Designing a nanobody against a bacterial nucleotidyltransferase domain-containing protein

Target sequence: MKTQPTKAQQTNPGPGPADISPEEMEVYRASARRRRMVRLQEVEARYHRAWETARRAAALLKEKYGIRQVWVFGSLVRRERFHSRSDIDLAVPALDDKVWLRAVRDLLDLDPEFSIDLVELEHGSPSLRATVYEEGEEL

Starting nanobody sequence: QVQLQESGGGLVQAGGSLRLSCVASGRLNPDMPMVWFRQAPGKERKFVAAIFGLAADYAESVKGRFTISRDNAKNTVHLQMNSLKPEDTAVYYCHSPQRYPSGDYWGKGTQVTVSS

The predicted pose of the binder on its target:
């Protein structure tokens, strides 16, 4: 399984668990807790930026293309599933071909940090539509 | 899986022309859009031109100078660039957004440099 907390190559093993004092072990554990807390804070900050970008995307879709309804769904509305690589999922009613193409192009340019997946409800599966209606948030 | 490869970039003087090609390593669906983007140094990626079926769309800055076309028999999309200007200098990317199911395919880019 995973063998070390570091990526350093080693020719000799370090001390075994029985050779580490309780005080030394606590220093190690405290450092690990601090690193985890930093990562959690970074994901939390990214979550808020993702919501800001989702609201900007919805505004663009509504103002430029007259799209009346935009839902966010997926990990943005299920916070426990949002993590460092999570993207933005948006749903809209079915669009004319030219509107769809232009909307996708504009969303690609909106924010380089996030990939925005644009799904048309009428072209999705019944389970997708149920997910959007039951869990999604209309913007 | 579709993979995209651009070619045809290079150095050209202002007023000159280049023809970019994008070859797909799989079957192109005639209904799949093909899009050209460009990215100048230190700037964000910007839309250039798209072809969707027989219809073409262009960024305002390139209308009348650039023409997009598709050759489905050769799995190739072309961008004919005429009357080139220094501000057209960028890496040009070929892109195919998937509609159903959703997804993205990008090429690796080809450099276009327009000298004054």
């Amino acid at each position: 399984m995973k063998t070390q907390p570091t990526k350093a190559q080693q020719t000799n093993p370090g001390p075994g668990p029985a050779d580490i004092s309780p005080e030394e072990m606590e220093v190690y554990r405290a450092s690990a807790r601090r690193r985890r807390m930093v990562r959690l804070q970074e994901v939390e900050a990214r979550y808020h930026r993702a919501w800001e970008t989702a609201r900007r995307a919805a505004a663009l879709l509504k103002e430029k293309y007259g799209i009346r309804q935009v839902w966010v769904f997926g990990s943005l509305v299920r916070r426990e599933r949002f993590h460092s690589r999570s993207d933005i999922d948006l749903a809209v009613p079915a669009l004319d071909d030219k509107v769809w193409l232009r909307a996708v192009r504009d969303l690609l340019d909106l924010d380089p940090e996030f990939s925005i997946d644009l799904v048309e409800l009428e072209h999705g599966s019944p389970s997708l539509r149920a997910t959007v209606y039951e869990e999604g948030e209309e913007l | 899986q579709v993979q995209l490869q651009e070619s045809g970039g290079g150095l050209v003087q202002a007023g000159g022309s280049l023809r970019l090609s994008c070859v797909a390593s799989g079957r192109l669906n005639p209904d799949m859009p093909m899009v050209w983007f460009r990215q100048a140094p230190g700037k964000e990626r910007k839309f250039v031109a798209a072809i969707f079926g027989l219809a073409a769309d262009y960024a305002e800055s390139v209308k009348g100078r650039f023409t997009i076309s598709r050759d489905n028999a050769k799995n190739t999309v072309h961008l004919q660039m005429n009357s080139l200007k220094p501000e057209d200098t960028a890496v040009y990317y070929c892109h195919s957004p998937q509609r159903y199911p959703s997804g993205d395919y990008w090429g690796k880019g080809t450099q276009v440099t327009v000298s004054s």

The site on the target spans a helical stretch (D97 to D109), a strand (I116 to E120) and nearby loops. Residues are numbered sequentially along each chain, not by an antibody scheme. All structures and outcomes here are computed predictions, plausible but untested by experiment.

Problem: The starting binder has no reliable pose, so its CDR3 residue R99 has no known partners. What does R99Y do?

Solution: The candidate underperforms in silico and is dropped. It also lacks a reliable pose, so contacts offer no explanation.

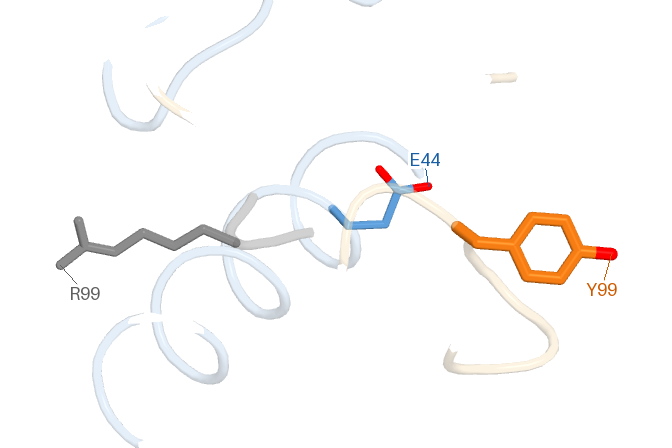
R99Y near target E44, with the old binder laid onto the new pose (old side chain gray, new orange, target residues blue). The close-ups each come from a single predicted structure, whose polar contacts are dashed; the text follows the consensus of the predictions, so the two can differ.

Problem: Binder P101, in CDR3, likewise has no defined contacts. How does P101A fare?

Solution: Predicted affinity increases, making this the running best. The binder now settles into a pose, although A101 only grazes target V119 and L128. Removing proline may free the loop to fit.

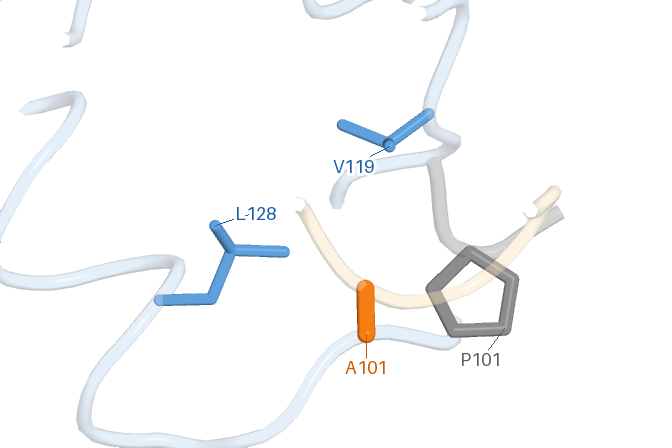
P101A with target V119 and L128, the old binder laid onto the new pose.

Problem: In CDR1, binder D31 has no lasting contact and P33 rests on target W100. What follows from D31E/P33I?

Solution: The pair is predicted to bind worse and is discarded. The pose becomes uncertain again, and neither mutation can be blamed alone.

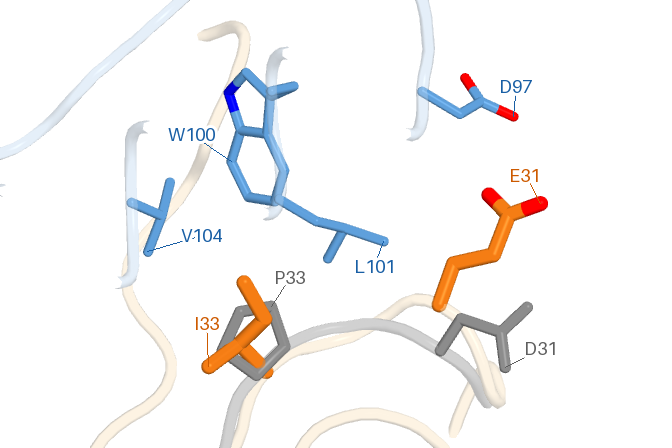
D31E/P33I laid onto the earlier pose, with target D97, W100, L101 and V104.

Problem: In CDR3, binder P97 touches target V104, and S102 touches target F73. Binder R99 forms salt bridges with target D97 and E120, lies against target W100 and hydrogen-bonds to the backbone of target L95 and E120. What about P97R/R99K/S102P?

Solution: This candidate outperforms in silico and becomes the running best. R97 packs against target W100 and V104 and hydrogen-bonds to the backbone of target I116. K99 keeps the salt bridges and backbone bonds, and P102 stays on target F73. Binder A50 and F52 now meet target L101 and W100, respectively. The longer reach of R97 plausibly helps, though its share is not isolated.

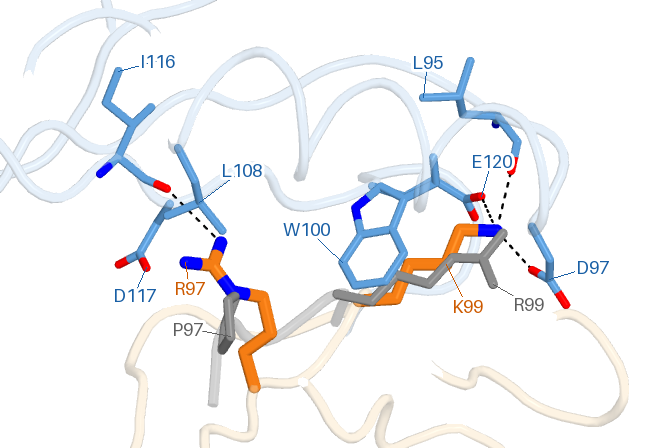
P97R/R99K with target L95, D97, W100, I116 and E120.

Problem: Binder G53 and A55, in CDR2, make no steady contact. How does G53R/A55N compare?

Solution: It is predicted to boost binding and is carried forward. R53 forms a salt bridge with target D97, while N55 leans on target K98. Either or both may help by engaging this charged end of the helix.

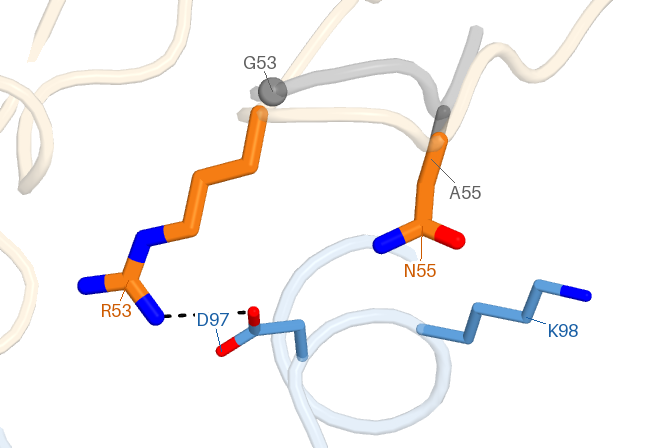
G53R/A55N with target D97 and K98.

Problem: Binder R97 touches target W100 and V104 and bonds to the backbone of target I116. What happens with R97F?

Solution: Predicted affinity decreases, so R97 stays. Phenylalanine preserves the packing but cannot make the hydrogen bond, suggesting that arginine's polar tip matters.

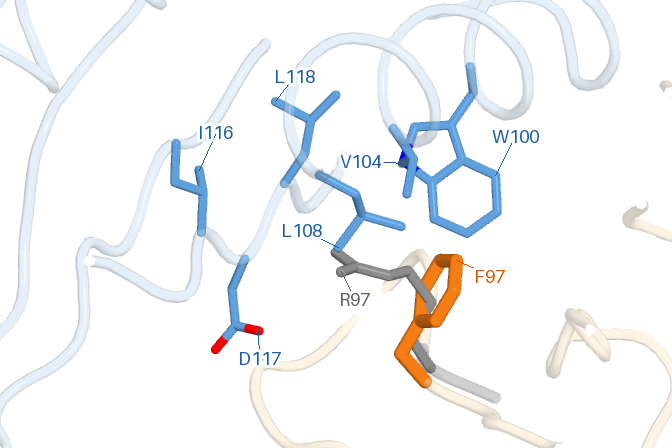
R97F with target W100, V104 and I116.

Problem: Binder P33 lies against target W100 and L101, and R97 reaches target W100, V104 and I116. Binder D104, in CDR3, hydrogen-bonds to target S115 near the like-charged target D117. What is the effect of P33K/R97H/D104E?

Solution: The candidate is inferior by the score and is set aside. K33 keeps the packing, but H97 trades arginine's contacts for target D117. E104 retains the bond to target S115 while sitting near target D87 and D117, both acidic. Lost anchoring and charge repulsion could each contribute.

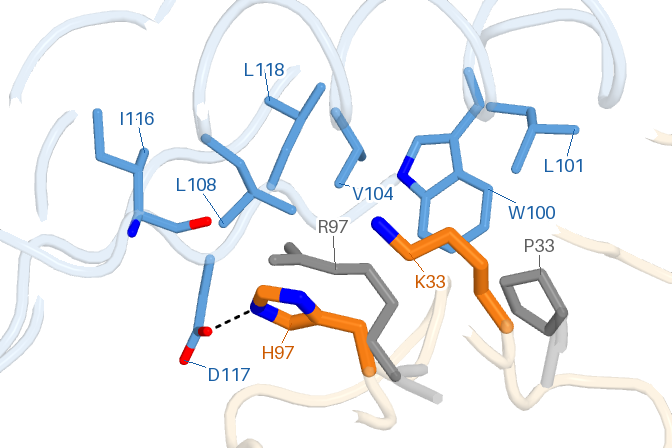
P33K/R97H with target W100, L101, V104, I116 and D117.

Problem: Binder D104 still bonds to target S115 beside target D117. What does D104Q do?

Solution: It is predicted to bind better and becomes the running best. Q104 hydrogen-bonds to target S115, D117 and the I116 backbone. The neutral amide probably turns a repulsive neighbor into a partner.

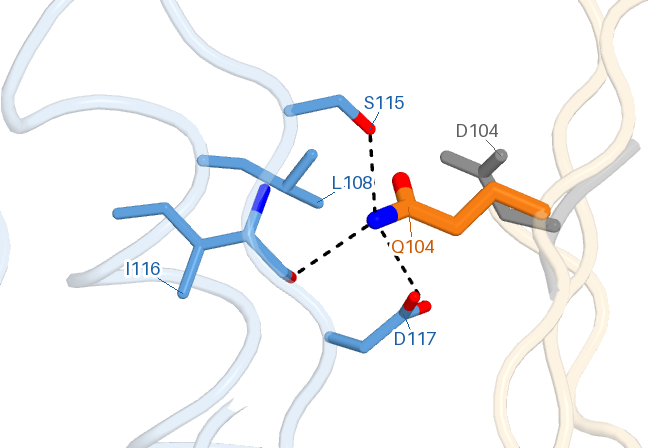
D104Q with target S115, I116 and D117.

Problem: The backbone of binder G103, in CDR3, hydrogen-bonds to target D117. How does G103P fare?

Solution: Predicted affinity decreases sharply, and glycine is kept. P103 has no lasting contact, and binder Q104 loses its bond to target I116. Proline lacks a backbone NH, and its rigid ring may distort the loop.

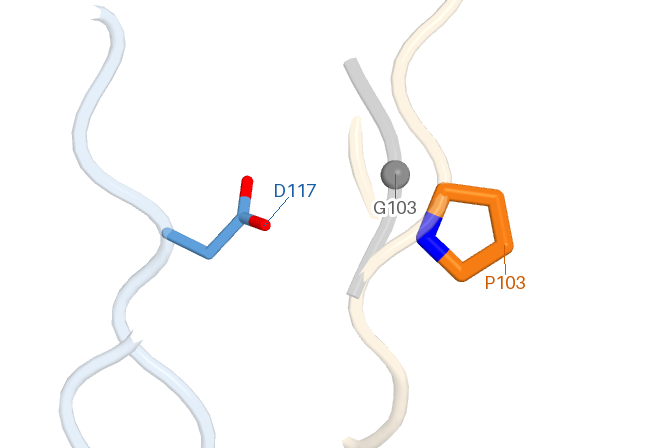
G103P with target D117.

Problem: In CDR2, binder F52 covers target D97, W100 and L101, and R53 pairs with target D97. In CDR3, binder Y100 rests on target E120 and H123. What comes of F52L/R53L/Y100V?

Solution: The combination is predicted to diminish binding and is dropped. L52 keeps the same partners, but L53 loses the salt bridge and V100 retains only target H123. Binder K99 also loses its bond to target L95. These losses apparently outweigh new packing on target L108 and D117.

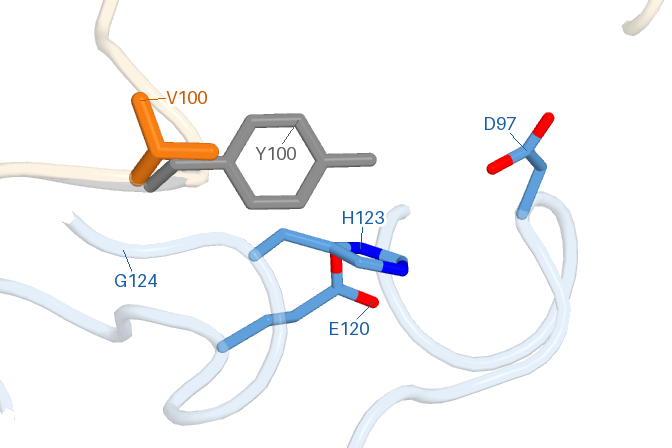
Y100V with target D97, E120, H123 and G124.

Problem: Binder F52 touches target D97, W100 and L101, while Q104 bonds to target S115, I116 and D117. How does F52Y/Q104T compare?

Solution: It underperforms in silico, leaving the running best unchanged. Y52 keeps the same partners, whereas T104 only brushes the target. Threonine may be too short to make glutamine's bonds, though the tyrosine could also contribute.

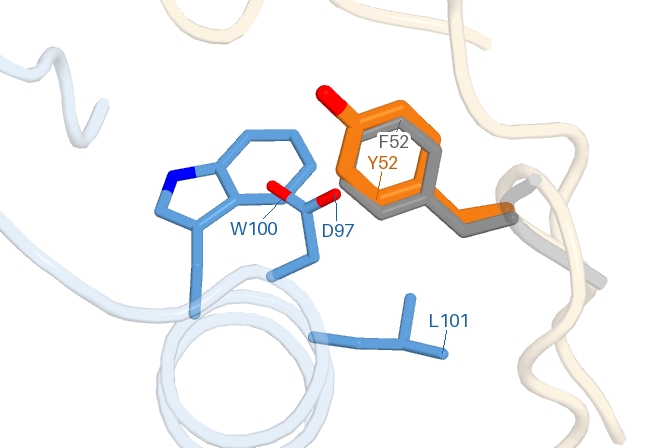
F52Y with target D97, W100 and L101.

Problem: Binder P33, N55 and P102 sit against target W100, K98 and F73, respectively. What does P33V/N55Y/P102I do?

Solution: Predicted affinity is about the same, and the candidate is not adopted. The old partners remain, with Y55 adding target D97 and I102 adding target D89 and D117. Binder A50 leaves target L101. Nonpolar bulk against acidic residues may offer little.

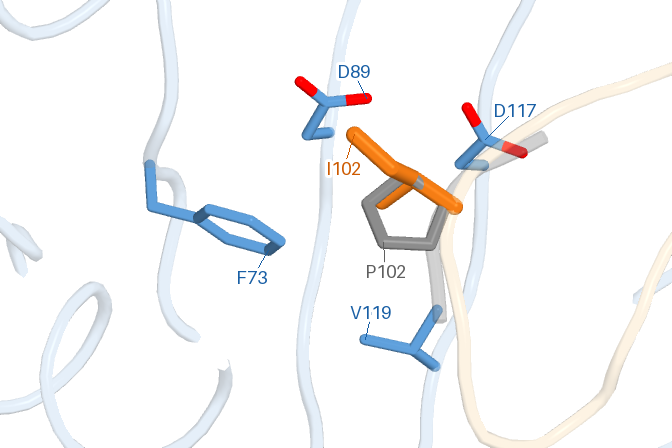
P102I with target F73, D89, D117 and V119.

Problem: Binder G103 has its backbone bond to target D117. What about G103L?

Solution: The two designs are roughly level in silico, so G103 stays. L103 loses the bond, but binder F47, D57 and P102 gain contacts with target D109, R105 and D117, respectively, perhaps compensating. Proline's penalty therefore probably involves more than that bond.

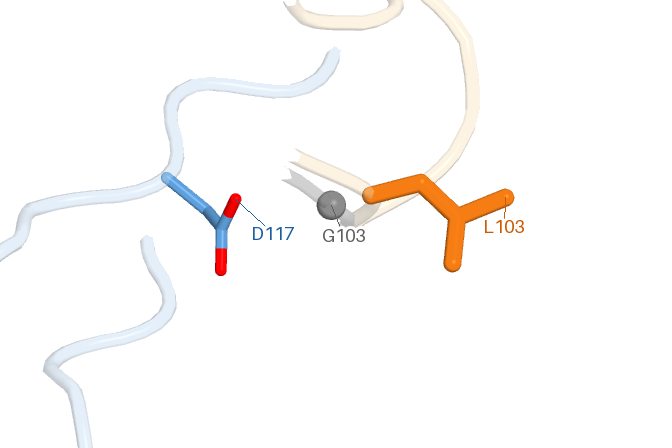
G103L with target D117.

Problem: Binder N29, in CDR1, has no stable contact. What is the effect of N29S?

Solution: Predicted binding hardly changes, and N29 is retained. Serine does not engage the target either.

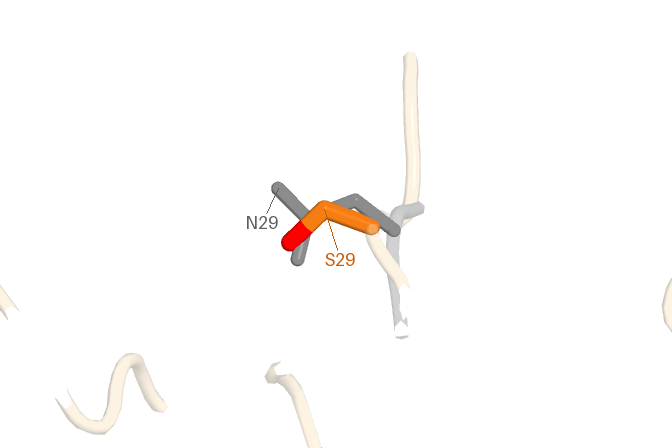
N29S, with no target residue close enough to be drawn.

Problem: Binder P33 rests on target W100. Binder Y58 (CDR2) skims target R105, and Q98 (CDR3) skims target W100, L118 and V119. How does P33A/Y58F/Q98N fare?

Solution: It is superior by the score and becomes the running best. A33 and N98 keep the old contacts, and F58 has no steady one. In the binder's framework, R45 gains hydrogen bonds to the backbone of target L108 and F114, and the F47 backbone bonds to target D109, although F37 leaves target L108. A subtle reseating may explain the gain, which cannot be assigned to one mutation.

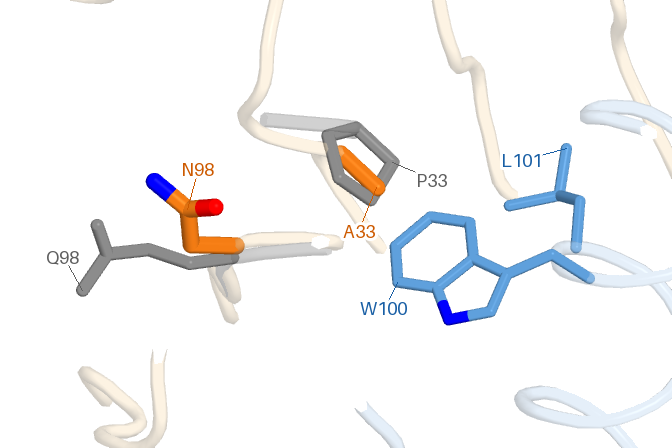
P33A/Q98N with target W100 and L101.

Problem: Binder A33 touches target W100, F52 covers target D97, W100 and L101, and N98 makes only glancing contacts. What follows from A33M/F52A/N98M?

Solution: The candidate is predicted to bind worse and is discarded. M33 extends to target L101 and V104, but A52 keeps only target W100, and M98 adds nothing. Binder R45 loses its backbone bonds, and binder E44 leaves target P112. Losing the aromatic ring and the framework contacts probably outweighs the gains.

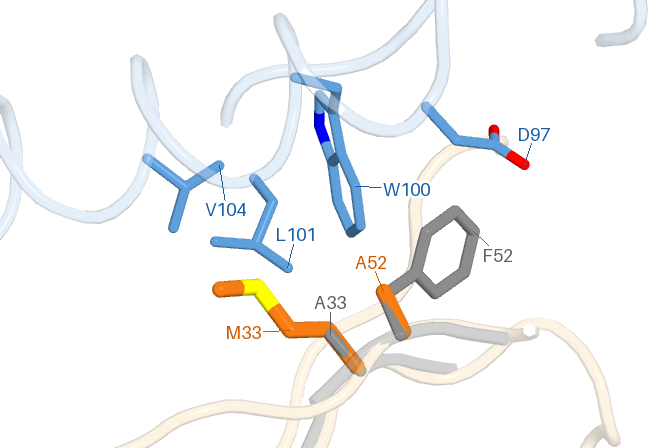
A33M/F52A with target D97, W100, L101 and V104.

The best design overall carries P33A/G53R/A55N/Y58F/P97R/Q98N/R99K/P101A/S102P/D104Q. It has a confidently modelled interface and is predicted to bind far better than the start.

Final sequence: QVQLQESGGGLVQAGGSLRLSCVASGRLNPDMAMVWFRQAPGKERKFVAAIFRLNADFAESVKGRFTISRDNAKNTVHLQMNSLKPEDTAVYYCHSRNKYAPGQYWGKGTQVTVSS

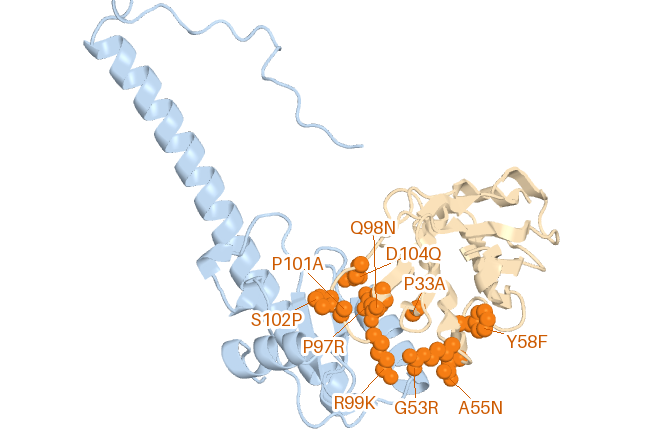
The final complex, target pale blue and binder pale orange, with side chains that differ from the start as orange spheres.

The predictions favor a binder that covers the target's helix while hydrogen-bonding along its strand. In CDR3, they favor arginine at 97 to span target W100, V104 and I116, a positive side chain at 99 between target D97 and E120, and a neutral amide at 104 beside target D117. Alanine is preferred to proline at binder 101.

With less certainty, because these positions change only in combinations, they favor binder F52 over target W100 and L101, R53 against target D97, Y100 near target E120 and H123, and a small residue at 33. Binder R45, F47 and D57 complete the modelled interface around target R105, L108 and D109.

The predictions disfavor proline at binder 103 most strongly, along with an acid at 104 and a purely nonpolar ring at 97. Extra packing does not appear to repay the loss of well-placed polar contacts.